The target was an FHA domain-containing protein from Coriobacteriales, and the sequence used may represent just one domain of it.

Target sequence: MTGEALGINGARCIVGRERAAADVVLRDPNVSRRHAQLTYTGSDWSIEDLNSTNGTLVNNRRISRCPLRDGDLLTFGLSTFEFRG

The binder was a nanobody (VHH), which began as: EVQLVESGGGLVQPGGSLRLSCAASGFTFSTSHMSWVRQAPGKGLEWVATIGLDNSITYYVDSVKGRFTISRDNAKKSLYLQMNSLRAEDTAVYYCARVRMILDFRGIGIRILHRGQGTLVTVSS

A model of the two together, with the target as the first chain:
């Protein structure tokens, strides 16, 4: 079941616990309602923590905002994912 | 050597129930994401359910929500799928899989790292 993401320059994808506030919904109580934002610039992605309670990790490091590359490990709450750009 | 061994498949009438089991070895089970995937005759693989590192974080394909329950027992290194209210369209070979959780612009997905030999579930009158 794939949700449709915004696909082109300037696209944003909100990761969070609530369907009303997020484009990608994680069923993890340790994830904030609006946890992090992925932004696509037409060639590259970046990720920004949206002042989440538990923070956002990229490759096991807490971040505020950083670029994303294919294969980076993302952690929100107790949920860890491999990013695919 | 990673091994995943499924059991519990069989022939069942529509509306019946089956419980599938998967015994895992050769990797750290308690820190691995696990899934059930299935392949109906003549079709490709279909994702069924995924479980996080404990029983509190679960995801299901829409067609099985409310009927199937994925669970795990980390002490026994075992993954389970309780299948209730079975339908003819649930007929498939069911595979236990060790997976990597994937996040992309379409949402959440999986990459299969290892899978077992499968167990056949046939739902037929």
């Amino acid at each position: 079941m794939t949700g449709e993401a915004l696909g082109i320059n300037g696209a944003r994808c909100i990761v969070g616990r609530e369907r009303a506030a997020a484009d990608v919904v994680l069923r993890d109580p340790n994830v904030s309602r609006r946890h992090a934002q992925l932004t696509y610039t037409g060639s590259d992605w970046s990720i920004e923590d949206l002042n989440s309670t538990n923070g956002t990790l990229v490759n096991n490091r807490r971040i505020s905002r950083c670029p994303l590359r294919d294969g980076d490990l993302l952690t929100f709450g107790l949920s860890t994912f491999e990013f695919r750009g | 050597e990673v091994q995943l061994v499924e059991s519990g498949g069989g022939l069942v009438q529509p509306g019946g129930s089956l419980r599938l089991s998967c015994a895992a070895s050769g990797f750290t089970f308690s820190t691995s994401h696990m899934s059930w995937v299935r392949q109906a005759p003549g079709k490709g693989l279909e994702w069924v359910a995924t479980i996080g590192l404990d029983n509190s974080i679960t995801y299901y394909v829409d067609s099985v929500k409310g009927r199937f329950t994925i669970s795990r027992d980390n002490a026994k290194k075992s993954l389970y799928l309780q299948m209730n209210s079975l339908r003819a369209e649930d007929t498939a070979v069911y595979y236990c899989a060790r997976v990597r959780m994937i996040l992309d612009f379409r949402g959440i997905g999986i990459r299969i790292l290892h899978r077992g030999q499968g167990t056949l579930v046939t739902v037929s009158s």

The site consisted mostly of target strands, including C13, V15, V24 to L26, W45, F76 and S79 to F83, along with loop residues such as R27 to P29, L78 and R84. Numbering here is sequential along each chain and follows no antibody scheme. All structures and all effects on binding were computational predictions, not experimental measurements.

In the starting design, the binder's CDR3 lay along the target's last strand, with M101 and L103 making backbone hydrogen bonds to the target. In CDR2, I57 and Y59 rested against target D28 and R27, respectively. Each step edited the baseline, meaning the best design up to that point, and was judged against it.

## Step 1: G109D

Binder G109, in CDR3, had no lasting contact with the target. Its replacement by aspartate was favored by the calculation and entered the baseline.

D109 lay against target R84 and formed a salt bridge with it. Binder D104 also gained a bridge to R84, and binder R111 no longer sat near that like charge, although binder L103 lost contact with target V24. An acid probably suited this spot because it offset the nearby arginines.

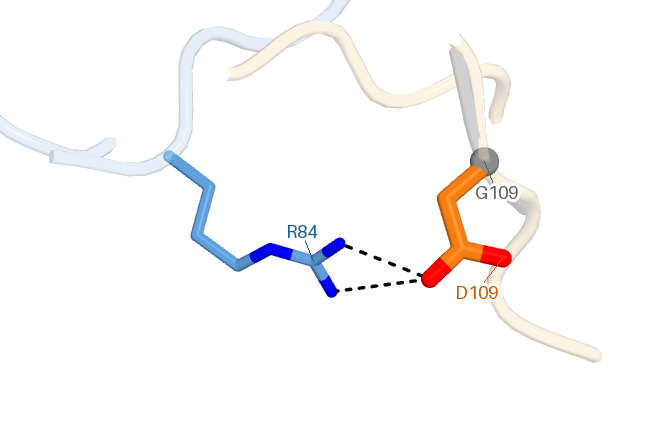
G109D beside target R84, with the old side chain in gray, the new one in orange and the target in blue. Here and below, any dashes link polar atoms that lie close in one sampled model; some don't hold up in repeat predictions, and the text doesn't count them.

## Step 2: S32Y/L53I/L103I

Binder S32 in CDR1 and L53 in CDR2 made no consistent contacts. L103 packed against target F76 and F81, with backbone hydrogen bonds to E82 and R84. The calculation favored the combination, and all three edits were carried forward.

Y32 remained out of contact, while I53 reached target L78. I103 kept the backbone bonds and F81, gave up F76, and added target V15, V24 and F83. Elsewhere, binder S56 met target P29 and binder F105 met target R12, whereas binder I108 and D109 lost their packing against L26 and R84, respectively. The beta-branched isoleucine suits an extended backbone and may have fitted this hydrophobic patch better, but no single edit could be credited.

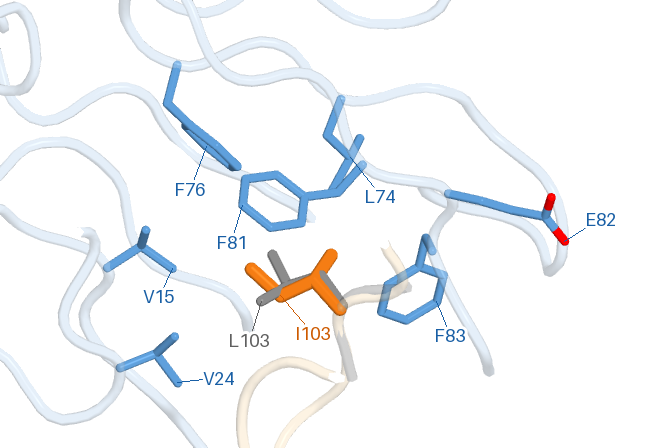
L103I among target V15, V24, F76, F81 and F83.

## Step 3: H33F

In CDR1, binder H33 only grazed target L78, S79 and T80. Phenylalanine here was favored by the calculation and became part of the baseline.

F33 settled against target S79. A slightly larger, nonpolar ring plausibly turned a loose approach into useful packing, without burying the polar nitrogens of histidine.

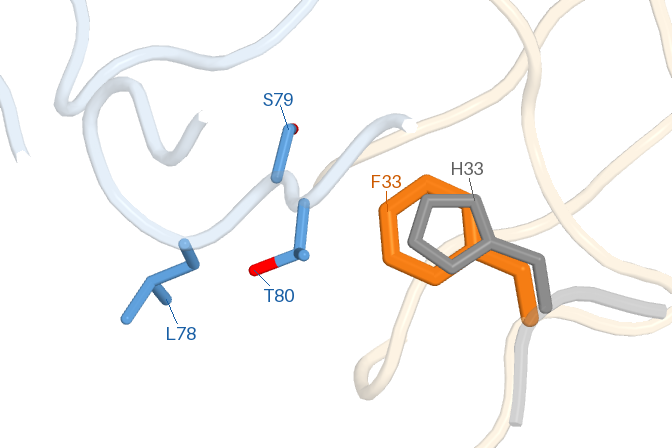
H33F next to target L78, S79 and T80.

## Step 4: G107F

Binder G107, in CDR3, lay at the edge of contact with target V24. The calculation disfavored phenylalanine in its place, so the glycine stayed.

Despite its bulk, F107 also only brushed V24. The contacts did not explain the loss, though the loop may have relied on the backbone freedom of glycine.

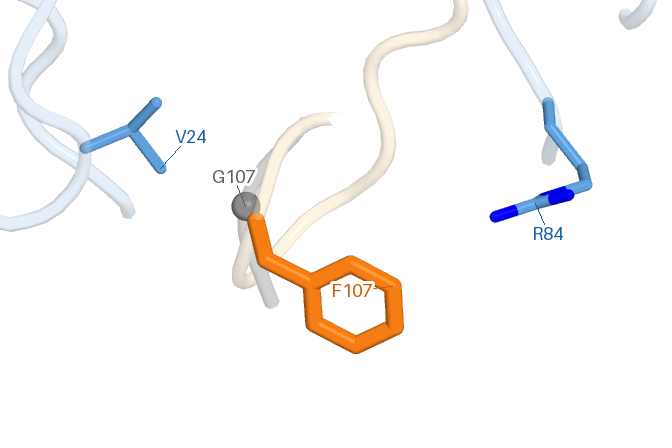
G107F with target V24 and R84.

## Step 5: Y32S/F33Y/I103L

This step restored two starting residues and added a hydroxyl to the ring at position 33. Binder Y32 had no regular partner, F33 rested on target S79, and I103 touched target V15, V24, F81 and F83. The set was disfavored by the calculation and dropped.

S32 made no stable contact, and Y33 exchanged its packing for hydrogen bonds to the backbone of target L78 and T80. L103 returned to target F76 and F81 with its backbone bonds intact, while binder I108 picked up target V24 and L26. The new hydrogen bonds may not have repaid the packing lost at 33 and 103, although the effects could not be separated.

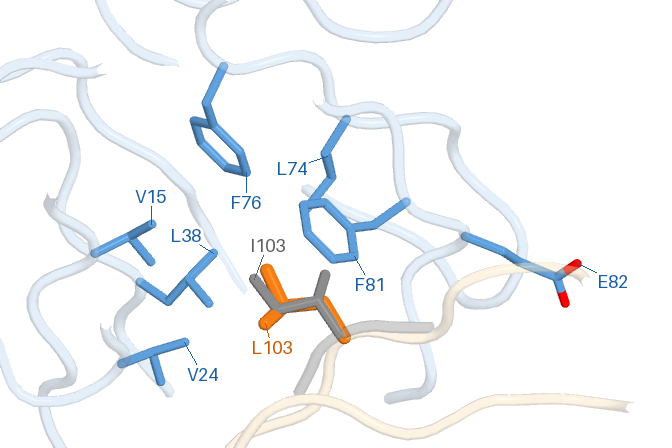
I103L amid target V15, V24, F76 and F81.

## Step 6: R111Y

Binder R111, in CDR3, formed a salt bridge with target E82. Tyrosine at this position was disfavored by the calculation, and the baseline kept its arginine.

Y111 lost the bridge and made only a glancing contact with target R84. The likely cost was the missing charge pair, which a neutral ring could not supply.

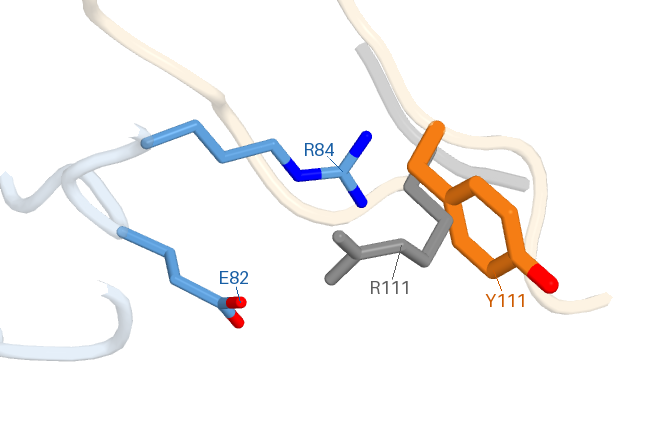
R111Y near target E82 and R84.

## Step 7: F105D

The ring of binder F105, in CDR3, lay against target C13 and W45. The calculation strongly disfavored aspartate here, and the edit was discarded.

The variant could not be placed reliably on the target, so its contacts were unknown. A carboxylate would presumably pay heavily to shed water against such a nonpolar surface.

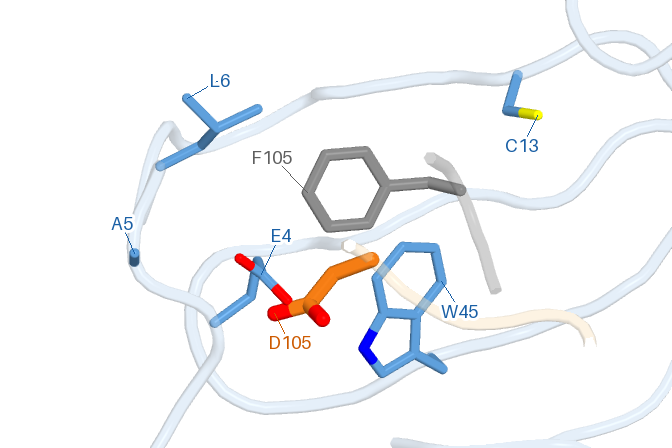
F105D overlaid on the baseline's pose, with target L6, C13 and W45.

## Step 8: F105V

The same binder phenylalanine, in contact with target C13 and W45, was next changed to valine. The calculation was essentially indifferent, and F105 remained in the baseline.

V105 touched both of the same target residues. Set beside the aspartate result, this suggested that nonpolar character mattered more here than size or aromaticity.

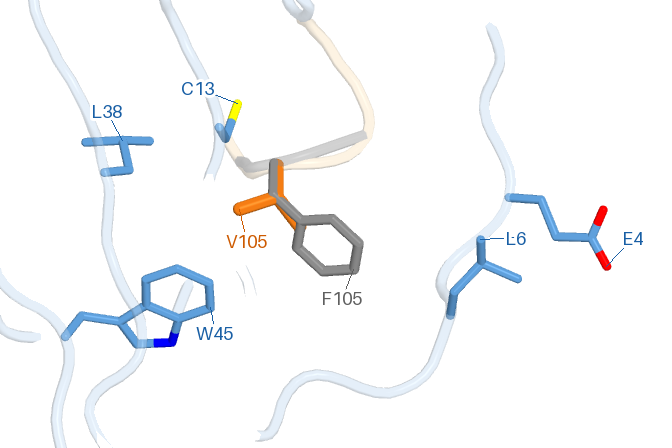
F105V with target L6, C13, L38 and W45.

## Step 9: D109G

Binder D109, salt-bridged to target R84, was returned to glycine. The reversal was disfavored by the calculation, so the aspartate was retained.

G109 had no persistent contact, binder D104 lost its own bridge to R84, and binder R111 again sat close to that positive charge. This mirrored step 1 and supported the idea that D109 influenced its neighbors as well as pairing with R84.

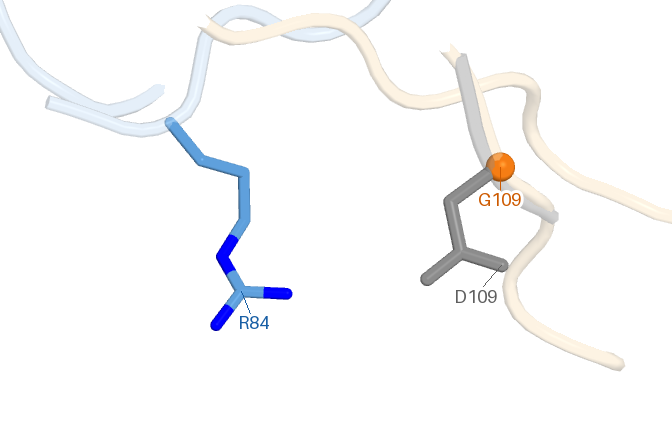
D109G beside target R84.

## Step 10: I103V/D104E/F105L

Three adjacent CDR3 residues received conservative edits. Binder I103 touched target V15, V24, F81 and F83, D104 paired with target R84, and F105 lay on target C13 and W45. Together the edits were disfavored by the calculation, and none was kept.

V103 held the backbone bonds, F81 and F83, but no longer reached V15 or V24. E104 preserved the salt bridge, and L105 kept the old partners while adding target A11. The shorter side chain at 103 was a plausible cause, though it was not tested alone.

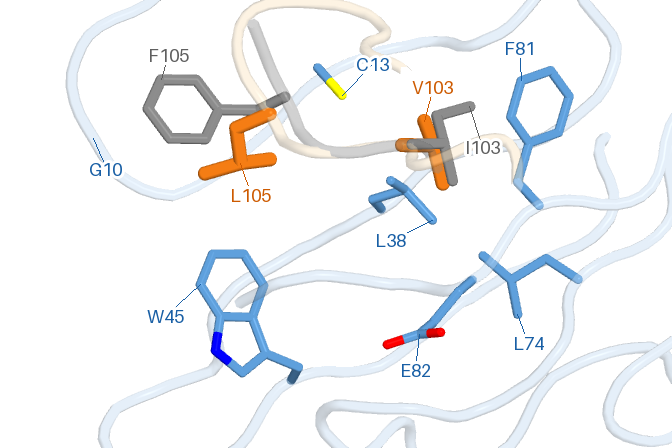
F105L and I103V with target C13, W45, L74 and F81.

## Step 11: F105P

Proline replaced binder F105 at its contact with target C13 and W45. The calculation neither favored nor disfavored it appreciably, leaving the baseline as it was.

P105 still packed against both residues. Its compact, nonpolar ring apparently served much as valine had, and the loop seemed to tolerate the constrained backbone.

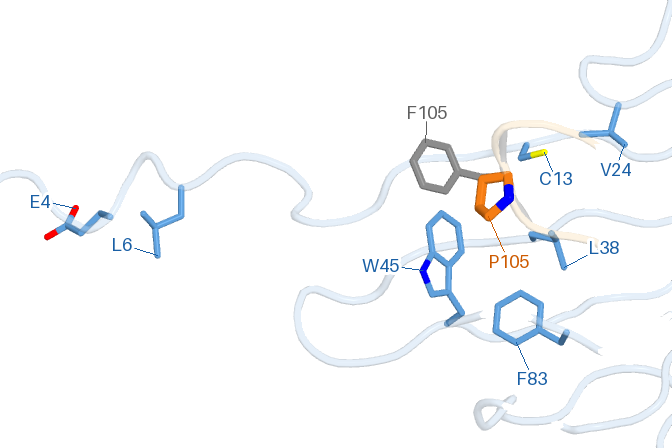
F105P among target C13, L38, W45 and F83.

## Step 12: T58D

Binder T58, in CDR2, made only marginal contact with target R27. With aspartate there, the design came out about level in the calculation, and the edit was not adopted.

D58 formed a salt bridge and a backbone hydrogen bond with R27, and binder F105 gained contact with target F83. Added contacts thus did not guarantee better predicted binding. Perhaps the new pair only just repaid the cost of drawing both charges away from water.

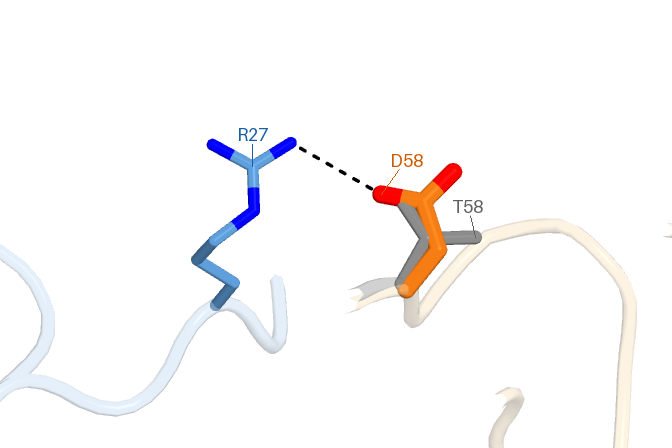
T58D next to target R27.

## Step 13: R100K/I102R/I103M

In CDR3, binder R100 leaned on target E82, I102 on E82 and R84, and I103 on V15, V24, F81 and F83. The calculation disfavored this trio, and the baseline stood.

K100 still touched E82, while R102 placed a positive charge against target R84. M103 kept the backbone bonds, V15 and F81, but traded V24 and F83 for target L26 and F76. Binder R111 also lost its bridge to E82, and binder F105 lost target C13. Charge repulsion and altered packing could both have contributed.

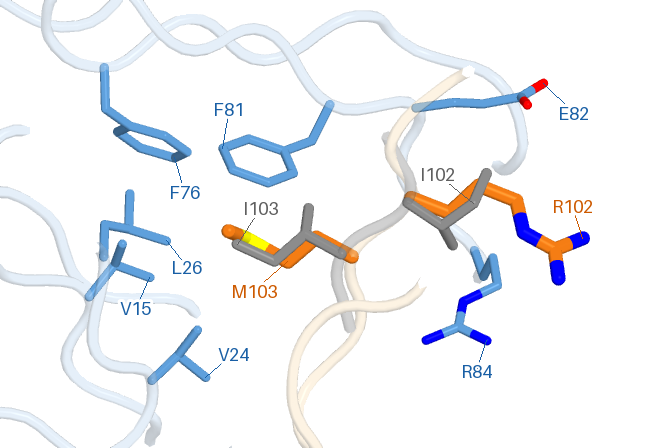
I103M and I102R with target V15, L26, F76, F81, E82 and R84.

## Step 14: I103D

Binder I103, nestled among target V15, V24, F81 and F83, was changed on its own to aspartate. This was heavily disfavored by the calculation, and isoleucine stayed.

No trustworthy model of the complex emerged. Burying a charge in that hydrophobic patch was probably very costly, and it may also have disturbed the backbone pairing with target E82 and R84.

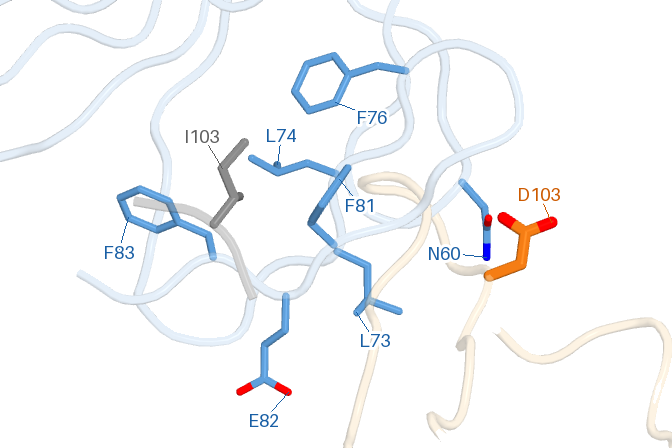
I103D superimposed on the baseline's pose, with target L74, F76, F81 and F83.

## Step 15: I57R

Binder I57, in CDR2, rested against target D28. The calculation disfavored arginine here by a wide margin, so it was not carried forward.

The binding arrangement became too uncertain for contacts to explain the result. Although D28 offered an opposite charge, target R27 was adjacent, and a long cationic side chain may have been repelled or lacked room.

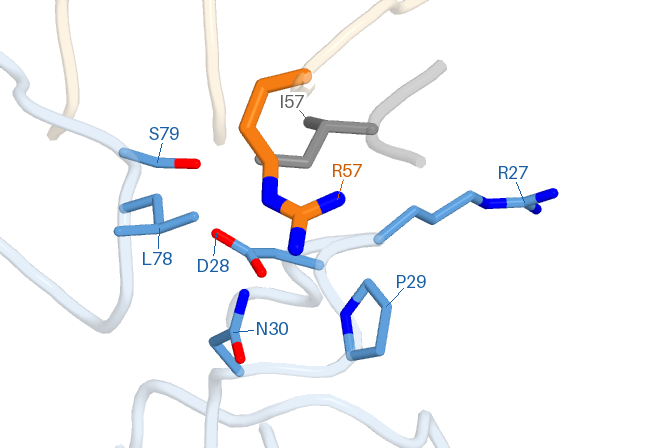
I57R beside target R27, D28, P29 and N30.

## Step 16: D104M

Binder D104 both packed against target R84 and formed a salt bridge with it. Methionine made little difference to the calculation, and the baseline kept the aspartate.

M104 still lay against R84, and binder I103 gained target F76. However, neither 104 nor binder D109 now bridged to R84, and binder R111 was again near that like charge. Nonpolar packing may have compensated, which suggested that salt bridges were not the only way to accommodate R84 and might not fully explain the value of D109.

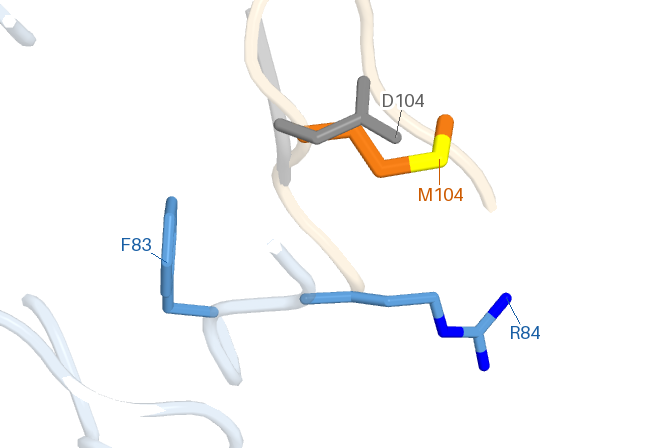
D104M with target F83 and R84.

## Step 17: D54T/M101S/I103M

Binder D54, in CDR2, skimmed target L78. M101 packed against target F81 and bonded to the backbone of E82, while I103 occupied the patch of target V15, V24, F81 and F83. The combination was disfavored by the calculation and set aside.

T54 and S101 kept their predecessors' contacts. As in step 13, M103 exchanged V24 and F83 for target L26 and F76. That recurring shift cast suspicion on methionine at 103, but the small, polar serine against F81 or the edit at 54 could also have been responsible.

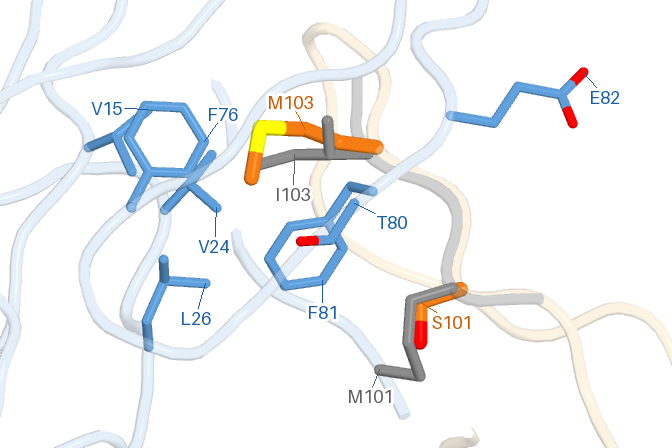
I103M and M101S with target V15, V24, L26, F76, F81 and E82.

## The final design and what the target asked of it

The best design was the baseline reached in step 3, carrying S32Y/H33F/L53I/L103I/G109D. The calculation strongly favored it over the starting nanobody, and its interface was predicted with confidence.

Final sequence: EVQLVESGGGLVQPGGSLRLSCAASGFTFSTYFMSWVRQAPGKGLEWVATIGIDNSITYYVDSVKGRFTISRDNAKKSLYLQMNSLRAEDTAVYYCARVRMIIDFRGIDIRILHRGQGTLVTVSS

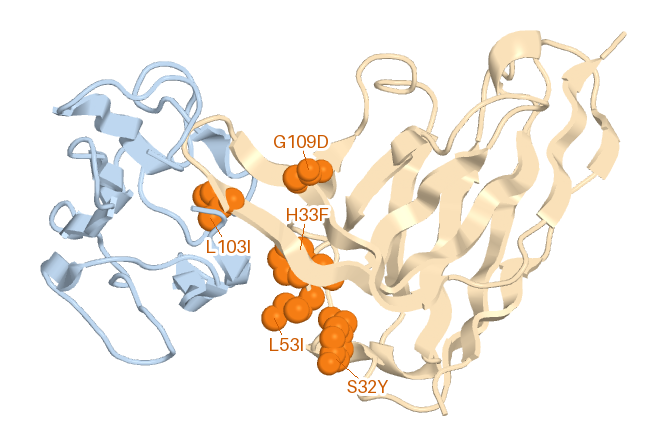
The whole final complex, with the target in pale blue, the binder in pale orange and the side chains that differ from the start as orange spheres.

The predictions favored a CDR3 whose backbone, at binder 101 and 103, paired with target E82 and R84 while nonpolar side chains covered the adjoining strands. The best design had isoleucine at 103, reaching target V15, V24, F81 and F83. Designs with leucine, valine or methionine there fared worse, though always alongside other edits. Binder 105 called for a nonpolar residue against target C13 and W45, with phenylalanine, valine and proline about equal.

Around this core, the predictions favored aspartate at binder 109 near target R84 and arginine at 111 near target E82, whereas 104 accepted aspartate or methionine. They also preferred phenylalanine to histidine at binder 33, against target S79. In CDR2, I53, S56, I57 and Y59 covered target L78, P29, D28 and R27, respectively, and an added salt bridge at 58 brought no clear gain.

The edits most clearly to avoid, by these predictions, put a charge in place of a hydrophobic contact: aspartate at binder 103 or 105, and arginine at 57. Replacing binder G107 with phenylalanine, or removing the charges at 109 and 111, carried smaller but clear predicted costs.